# Mutating a minibinder against a bacterial acylphosphatase

The target is a bacterial acylphosphatase, a small enzyme that hydrolyzes acyl phosphates.

Target sequence: MMQTLQINVKGKVQGVTYRETTRRKAVTLGLTGTVENLNNGDVLIIATGEQDILEGFVRWCHKGPQLASVSDVSFTEIPIRQFTGFSIKK

Starting binder, 93 residues: DEEERREYREGKRELEALVAELNARRYGGRPVRFMLDAALQPDEVIVHVRARDEDGRRRHASRQLPRGEARRAFRRNARFLRRLAREYARARR

Predicted structure:
Amino acid sequence: MMQTLQINVKGKVQGVTYRETTRRKAVTLGLTGTVENLNNGDVLIIATGEQDILEGFVRWCHKGPQLASVSDVSFTEIPIRQFTGFSIKK
Amino acid sequence: DEEERREYREGKRELEALVAELNARRYGGRPVRFMLDAALQPDEVIVHVRARDEDGRRRHASRQLPRGEARRAFRRNARFLRRLAREYARARR
Repeated sequence: MMQTLQINVKGKVQGVTYRETTRRKAVTLGLTGTVENLNNGDVLIIATGEQDILEGFVRWCHKGPQLASVSDVSFTEIPIRQFTGFSIKK
Repeated sequence: DEEERREYREGKRELEALVAELNARRYGGRPVRFMLDAALQPDEVIVHVRARDEDGRRRHASRQLPRGEARRAFRRNARFLRRLAREYARARR
């Protein structure tokens, strides 16, 4: 029941430690993938893992770190992708 | 291919019924608008669901999967919508 989600996070989510906090959370949960800032101010996450774990991770994305103010989280399930670890893309 | 089209039609009908059921509810006396949009394309199935509350806050999920996985796409979005409905009901007691 592995899946890959492409998650888009909107709000005050750049410059508030969102990427690093996301990476730490993902590693703790055993997820692989990437997180990056987009030019439009959004954060884009690609995460691969077990369905139930990813569901909890998406709920966390709505909260984020204390300094973040998340206004929207959307996701698309895409065909599974493999990653080695979880990294920040610059 | 005939089986893939049948799975798509059945899944769509079932998710449409769920959307209608959830739209008929009130969540602490307030409406939430649930929507479904789906397409069966040559190589893939695409299923989008959205919810919008009275405050304009939107939640949405998409599945973009191989054409033969339509049942999975509809079921996973149904799971998502049922979870959202429970969240809205809990928040509005």

The site centers on the target's strand from S71 to E77, flanked by loop residues V70, I78 and P79. Nearby lie target M1, Q3 and L5, and a helical face bearing Q51, E55, R59 and H62. All structures and binding effects here are computed, not measured.

Each design mutates the running best, initially the starting binder. Residues belong to the binder unless marked as the target's.

## S62→Y + R63→N + R72→Y

What follows from two mutations in strand 3 and one in helix 2?

Prediction: Computed binding goes down, and the starting binder stays. S62 pairs its backbone with target F75 and E77, while both arginines form salt bridges to target E77. Removing those charges may contribute, but the variant has no reliable pose and no mutation is isolated.

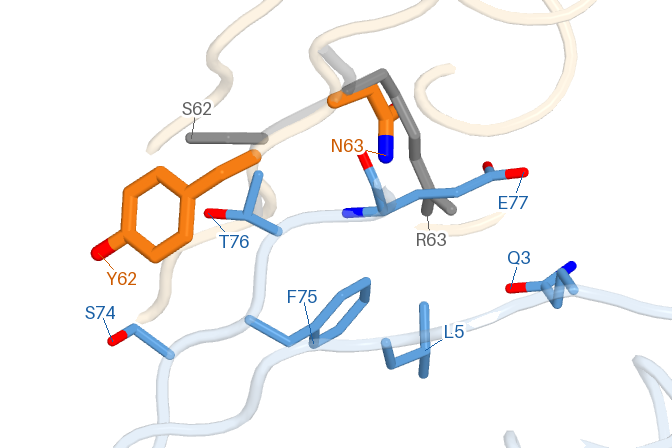
S62→Y and R63→N overlaid on the earlier pose near target F75, T76 and E77, with old side chains gray, new ones orange and target residues blue. In every panel, a dashed line is a polar contact in that particular model; only those that persist from model to model count as bonds in the text.

## R57→Q + R58→F + R79→L

How does the binder fare with two loop arginines and one in helix 2 replaced?

Prediction: The set is predicted to impair binding and is dropped. R57 and R58 make little contact, whereas R79 forms salt bridges to target D52 and E55. Leucine offers those acids no polar partner, but with the pose uncertain, the cause stays open.

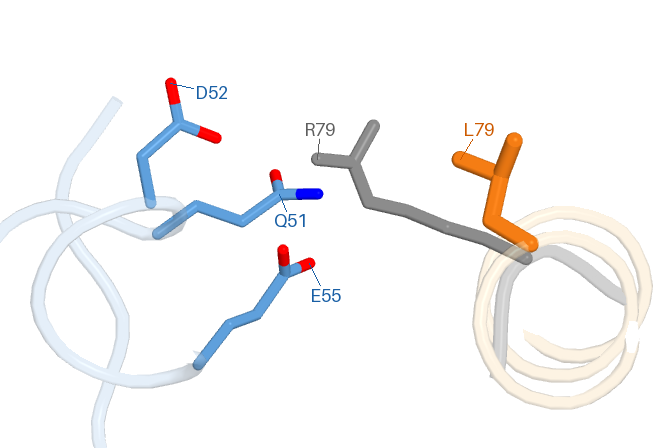
R79→L near target Q51, D52 and E55.

## Q64→E

What does an acid at this strand 3 position do?

Prediction: It is predicted to be harmful and is not kept. Q64 hydrogen-bonds to target E77 backbone to backbone. Glutamate could do likewise, but its charge might repel that residue's side chain. No dependable pose confirms this.

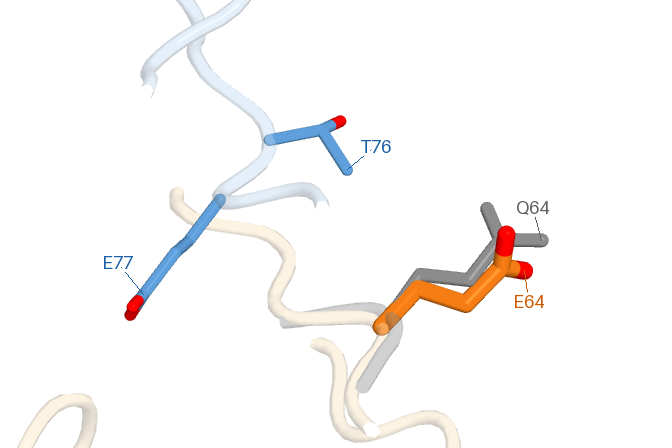
Q64→E overlaid on the earlier pose beside target T76 and E77.

## R33→P + S62→K + R76→T

What happens when a loop, strand 3 and helix 2 change together?

Prediction: Computed binding goes up, making this the running best. Position 33 has no stable target contact either way. K62 keeps serine's backbone bonds and its packing against target T76. T76 in the binder only grazes target Q3, Q51 and E77, which the arginine engaged.

Elsewhere, R58 gains a salt bridge to target D72 and R72 settles against target M1, while R59 loses its hydrogen bond and packing with target H62. This design alone cannot apportion the credit.

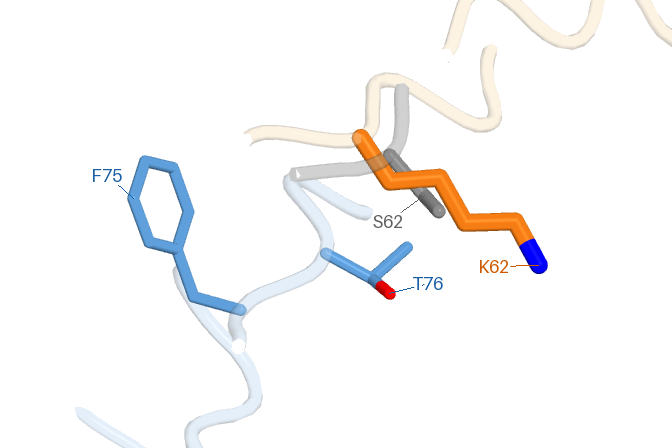
S62→K beside target F75 and T76.

## R59→Q

How does glutamine compare with arginine at this point in strand 3?

Prediction: Computed binding falls sharply, so R59 stays. It only brushes target H62 in the running best, and the variant cannot be placed reliably. The contacts do not explain so large an effect.

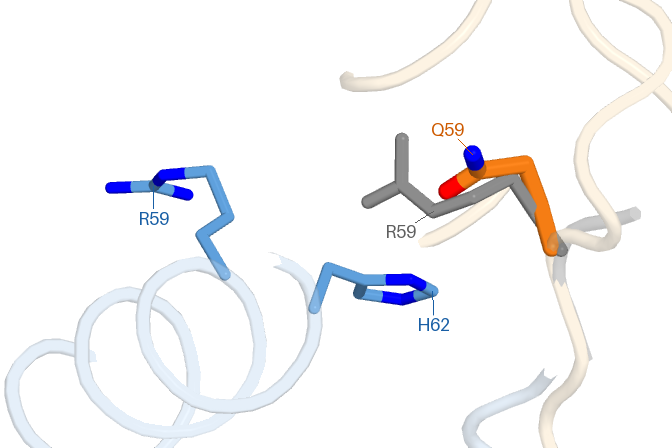
Binder R59→Q overlaid on the earlier pose near target R59 and H62.

## H60→E + R72→E

What is the effect of adding acids to strand 3 and helix 2?

Prediction: The pair is predicted to be harmless, but is not carried forward. E60 still rests against target S74, though histidine's hydrogen bond to target D72 gives way to neighboring negative charges. E72 stays against target M1 without the salt bridge to target E77. Neither polar contact appears essential here.

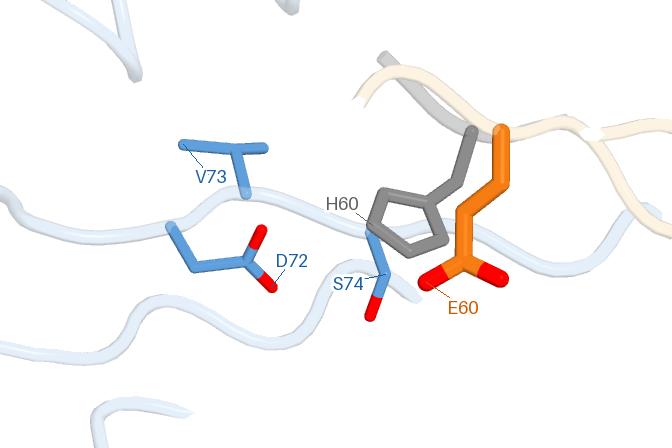
H60→E beside target D72, V73 and S74.

## R57→Y + R72→I

What if two arginines, in the loop and helix 2, become more hydrophobic?

Prediction: This is predicted to impair binding severely and is discarded. R57 grazes target H62, and R72 contacts target M1 and E77. No trustworthy pose emerges. Since E72 is tolerated, the missing salt bridge alone seems an insufficient explanation.

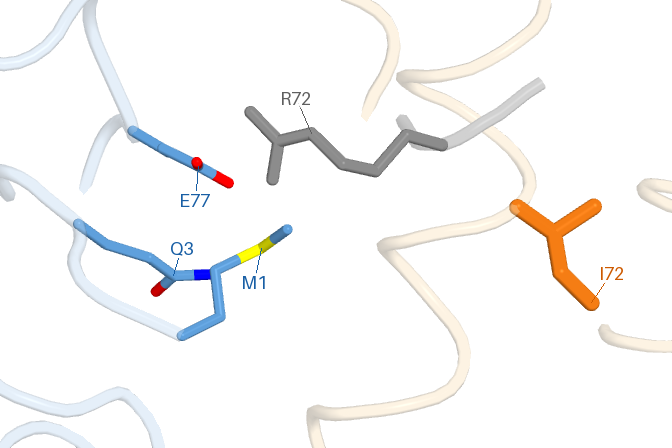
R72→I overlaid on the earlier pose near target M1, Q3 and E77.

## K62→S

What happens when position 62 returns to serine?

Prediction: Computed binding drops steeply, so lysine remains. This reversal isolates K62 as important in the running best, though it yields no firm pose. Lysine's long, positive side chain may suit the surroundings of target T76 and E77, but the contacts do not show why: serine makes the same ones in the starting binder.

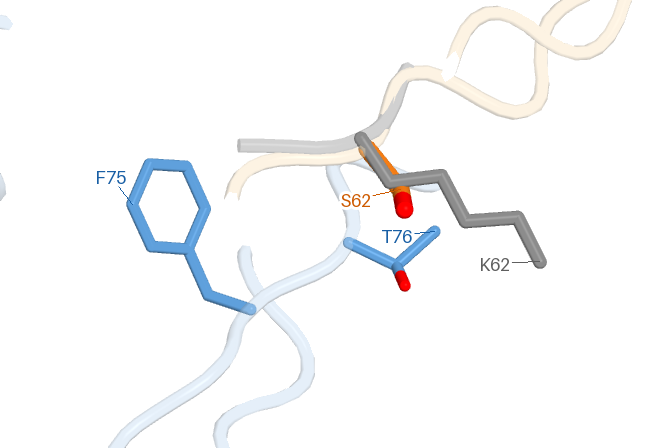
K62→S beside target F75 and T76.

## L65→D + R83→Q

How do these mutations in strand 3 and helix 2 affect binding?

Prediction: They are predicted to be very harmful and are dropped. L65 lies against target E77 and I78, where aspartate would put negative charge beside an acid and a hydrophobic residue. Glutamine cannot reproduce R83's salt bridge to target E55. Either could matter, and the new pose is unresolved.

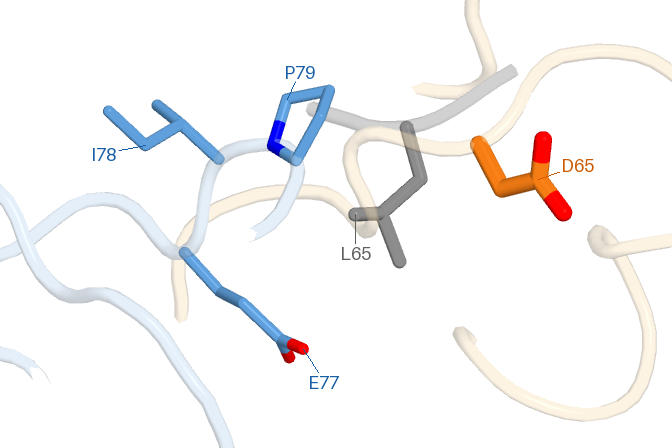
L65→D overlaid on the earlier pose near target E77, I78 and P79.

## R57→A + R58→N + E87→P

What comes of two shorter loop residues and a proline in helix 2?

Prediction: Computed binding holds about level, and the running best stands. A57 and P87 lose faint contacts with target H62 and R59, respectively. N58 only skims target D72, giving up a salt bridge. Meanwhile, L65 reaches target P79, and R83 no longer sits near the like-charged target R59. Gains and losses may offset each other.

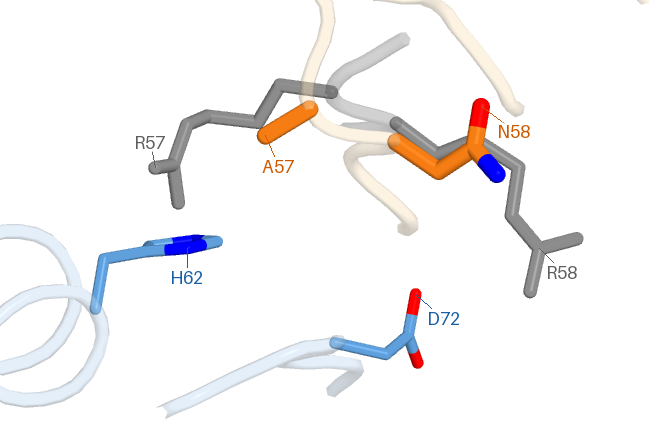
R58→N and R57→A near target H62 and D72.

## K62→T + Q64→R

What results from changing two alternate positions along strand 3?

Prediction: Computed binding goes far down, and neither mutation is kept. The original residues supply backbone bonds to target F75 and E77, and the variant has no clear pose. Losing lysine is a plausible cause, given the serine result, but R64 may also contribute.

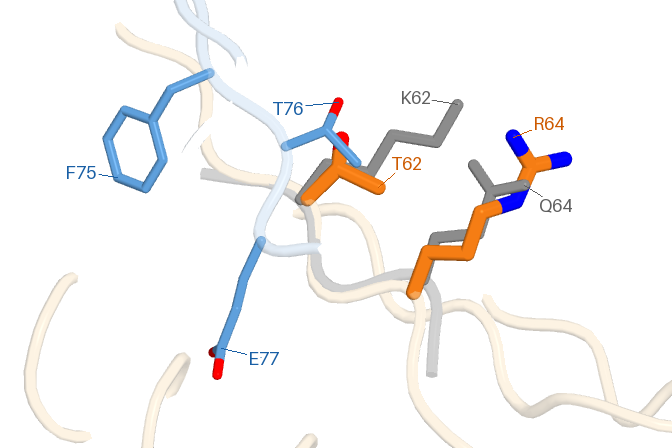
K62→T and Q64→R beside target F75, T76 and E77.

## P66→T + R72→K

How does the binder respond to threonine in strand 3 and lysine in helix 2?

Prediction: The pair is predicted to impair binding greatly and is set aside. P66 lightly touches target P79, and lysine retains the charge that R72 presents to target E77. Proline's rigidity might matter, but without a credible pose the contacts give no answer.

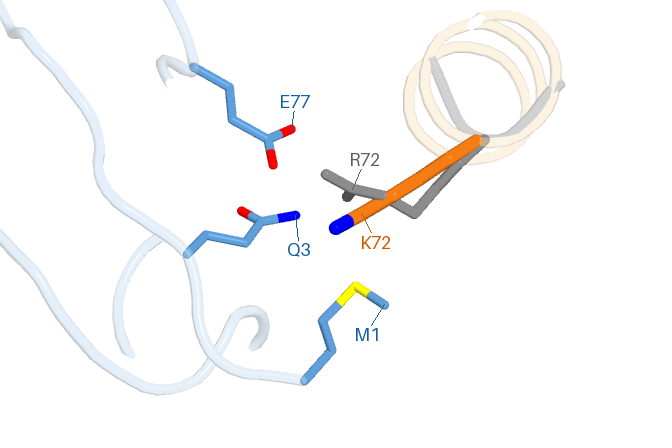
R72→K overlaid on the earlier pose near target M1, Q3 and E77.

## R58→H + Q64→M

What do histidine in the loop and methionine in strand 3 bring?

Prediction: They are predicted to be harmless, leaving the running best in place. H58 reduces the salt bridge with target D72 to a glancing contact, again suggesting that it is dispensable. M64, uncharged and flexible like glutamine, keeps the backbone bond to target E77 and adds packing against target T76.

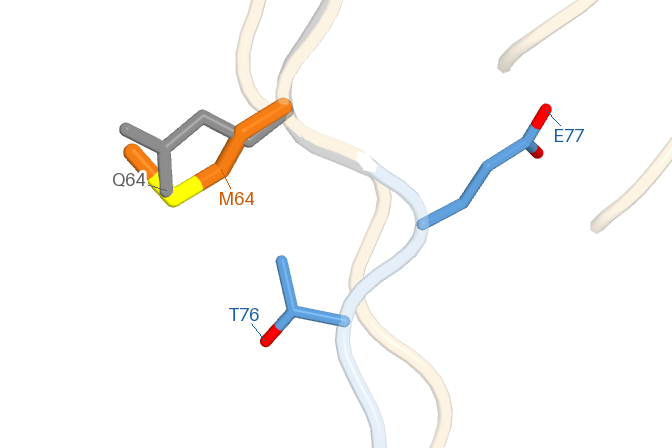
Q64→M beside target T76 and E77.

## A61→G + R79→Q

What is the outcome of shortening side chains in strand 3 and helix 2?

Prediction: This is predicted to improve binding and becomes the running best. G61 gives up most of alanine's contact with target F75. Q79 trades salt bridges to target D52 and E55 for a hydrogen bond to target Q51, a polar interaction unavailable to the earlier leucine.

L65 and P66 now nestle against target P79, and R83 is no longer close to target R59. The binder may be seated better, though neither mutation can claim the gain alone.

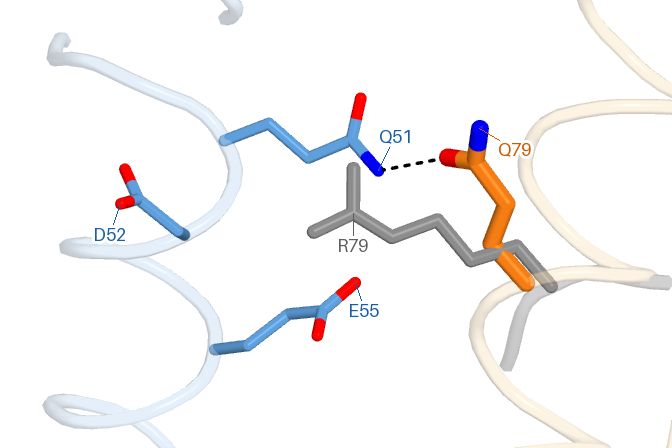
R79→Q near target Q51, D52 and E55.

## L65→F + E87→K

What follows from an aromatic in strand 3 and a charge reversal in helix 2?

Prediction: Computed binding goes down steeply, so both are dropped. L65 fits against target E77, I78 and P79, where phenylalanine may be too bulky. E87 now forms a salt bridge with target R59, which lysine could repel. The uncertain pose leaves both explanations tentative.

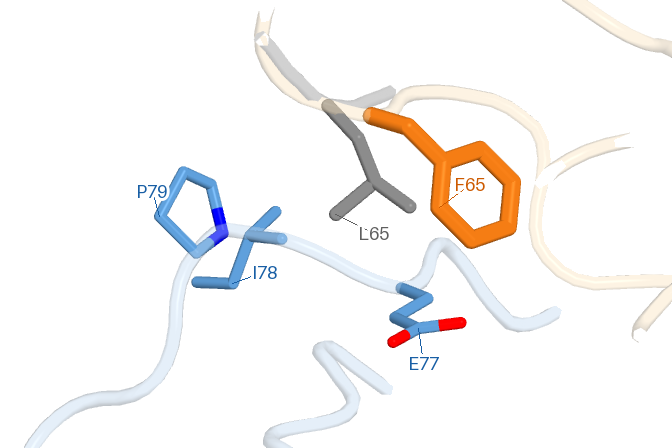
L65→F overlaid on the earlier pose near target E77, I78 and P79.

## R57→M + E87→L

How do hydrophobic residues fare at these loop and helix 2 positions?

Prediction: They are predicted to be harmful and are not kept. M57 brushes target H62 and V70, as arginine does, and also target S71. L87 loses the salt bridge to target R59. H60 gains a backbone bond to target F75, but L65 and P66 lose their packing against target P79. These losses may together explain the decline.

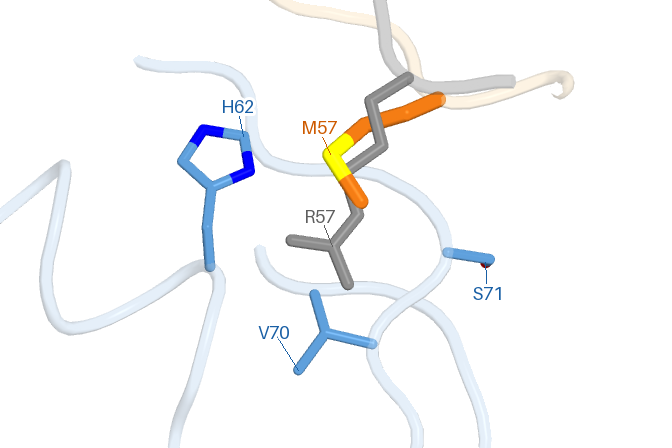
R57→M near target H62, V70 and S71.

## R57→Q

What does glutamine do on its own at this loop position?

Prediction: It is predicted to be helpful, giving a new running best. Where arginine makes only faint contact, Q57 hydrogen-bonds to target H62 and the backbone of target V70, and fits against target H62 and S71. Its amide, both donor and acceptor, seems well matched to this spot. The earlier setback involving Q57 may reflect its companion mutations or the different background.

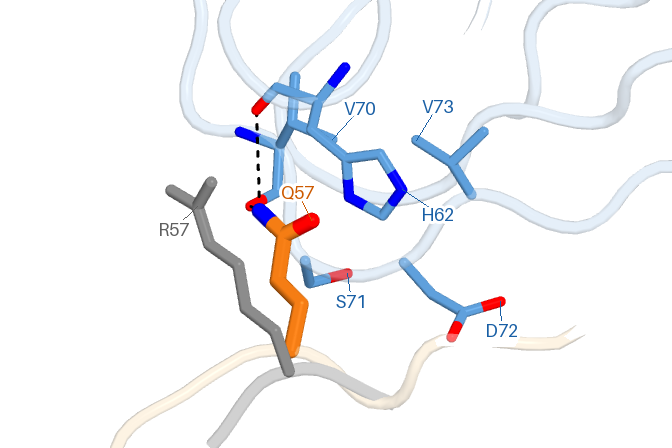
R57→Q near target H62, V70 and S71.

## E44→R

What does a charge reversal in strand 2 do?

Prediction: Computed binding goes down markedly, so E44 stays. Neither side chain makes lasting contact with the target. Yet Q57 loses its bond to target V70 and its packing against target S71, and R59 loses a hydrogen bond to target H62. The effect appears indirect, perhaps through adding positive charge to an arginine-rich binder.

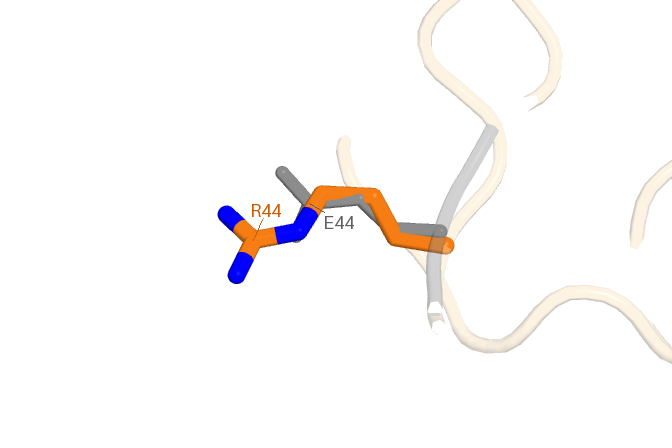
E44→R, with no target residue close enough to be drawn.

## Q64→Y

How does tyrosine fare at this strand 3 position?

Prediction: It is predicted to impair binding severely and is not kept. Q64 bonds through its backbone to target E77, and the variant has no convincing pose. Since methionine is tolerated, the rigid ring may be the difficulty, rather than the loss of the amide.

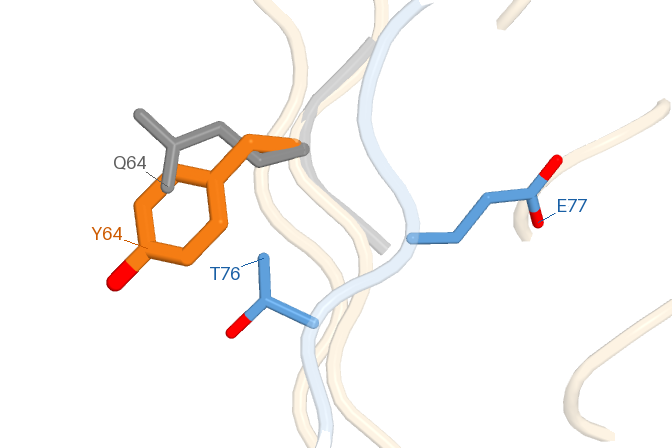
Q64→Y overlaid on the earlier pose beside target T76 and E77.

## The overall best design

The best design carries R33→P + R57→Q + A61→G + S62→K + R76→T + R79→Q. Its predicted binding is far better than the starting binder's, and its interface is modelled with confidence.

Final sequence: DEEERREYREGKRELEALVAELNARRYGGRPVPFMLDAALQPDEVIVHVRARDEDGQRRHGKRQLPRGEARRAFRTNAQFLRRLAREYARARR

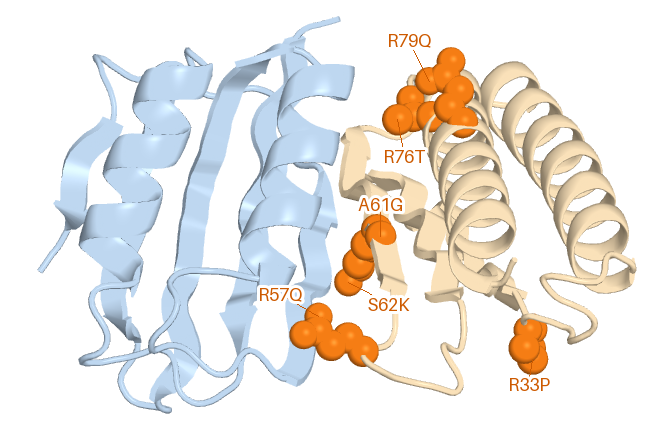
The final complex, with the target pale blue, the binder pale orange and side chains that differ from the start as orange spheres.

## What this target wants from a binder

The predictions favor a binder strand that pairs with target F75 and E77 through the backbones of positions 62 and 64. Side chains still matter there: lysine is preferred at 62, and uncharged, flexible glutamine or methionine fits at 64.

At one end of this strand, the predictions favor Q57 and R59 hydrogen-bonding to target H62, with Q57 also reaching the backbone of target V70. At the other, the best design sets nonpolar L65 and P66 against target P79. R63 and F80 cover target F75, and R63 and R72 form salt bridges to target E77. Along the target's helix, Q79 meets Q51, R83 meets E55 and E87 meets R59. Support for these other contacts is weaker, since none is tested by a single mutation.

The predictions argue against serine at 62, glutamate or tyrosine at 64, glutamine at 59 and arginine at 44, even though 44 lies off the interface. Aspartate or phenylalanine at 65 and lysine at 87 are also suspect, though tested only in combinations. Salt bridges alone are a poor guide: those from 58 and 72 can go with little predicted cost, and those from 76 and 79 disappear in designs with better computed binding.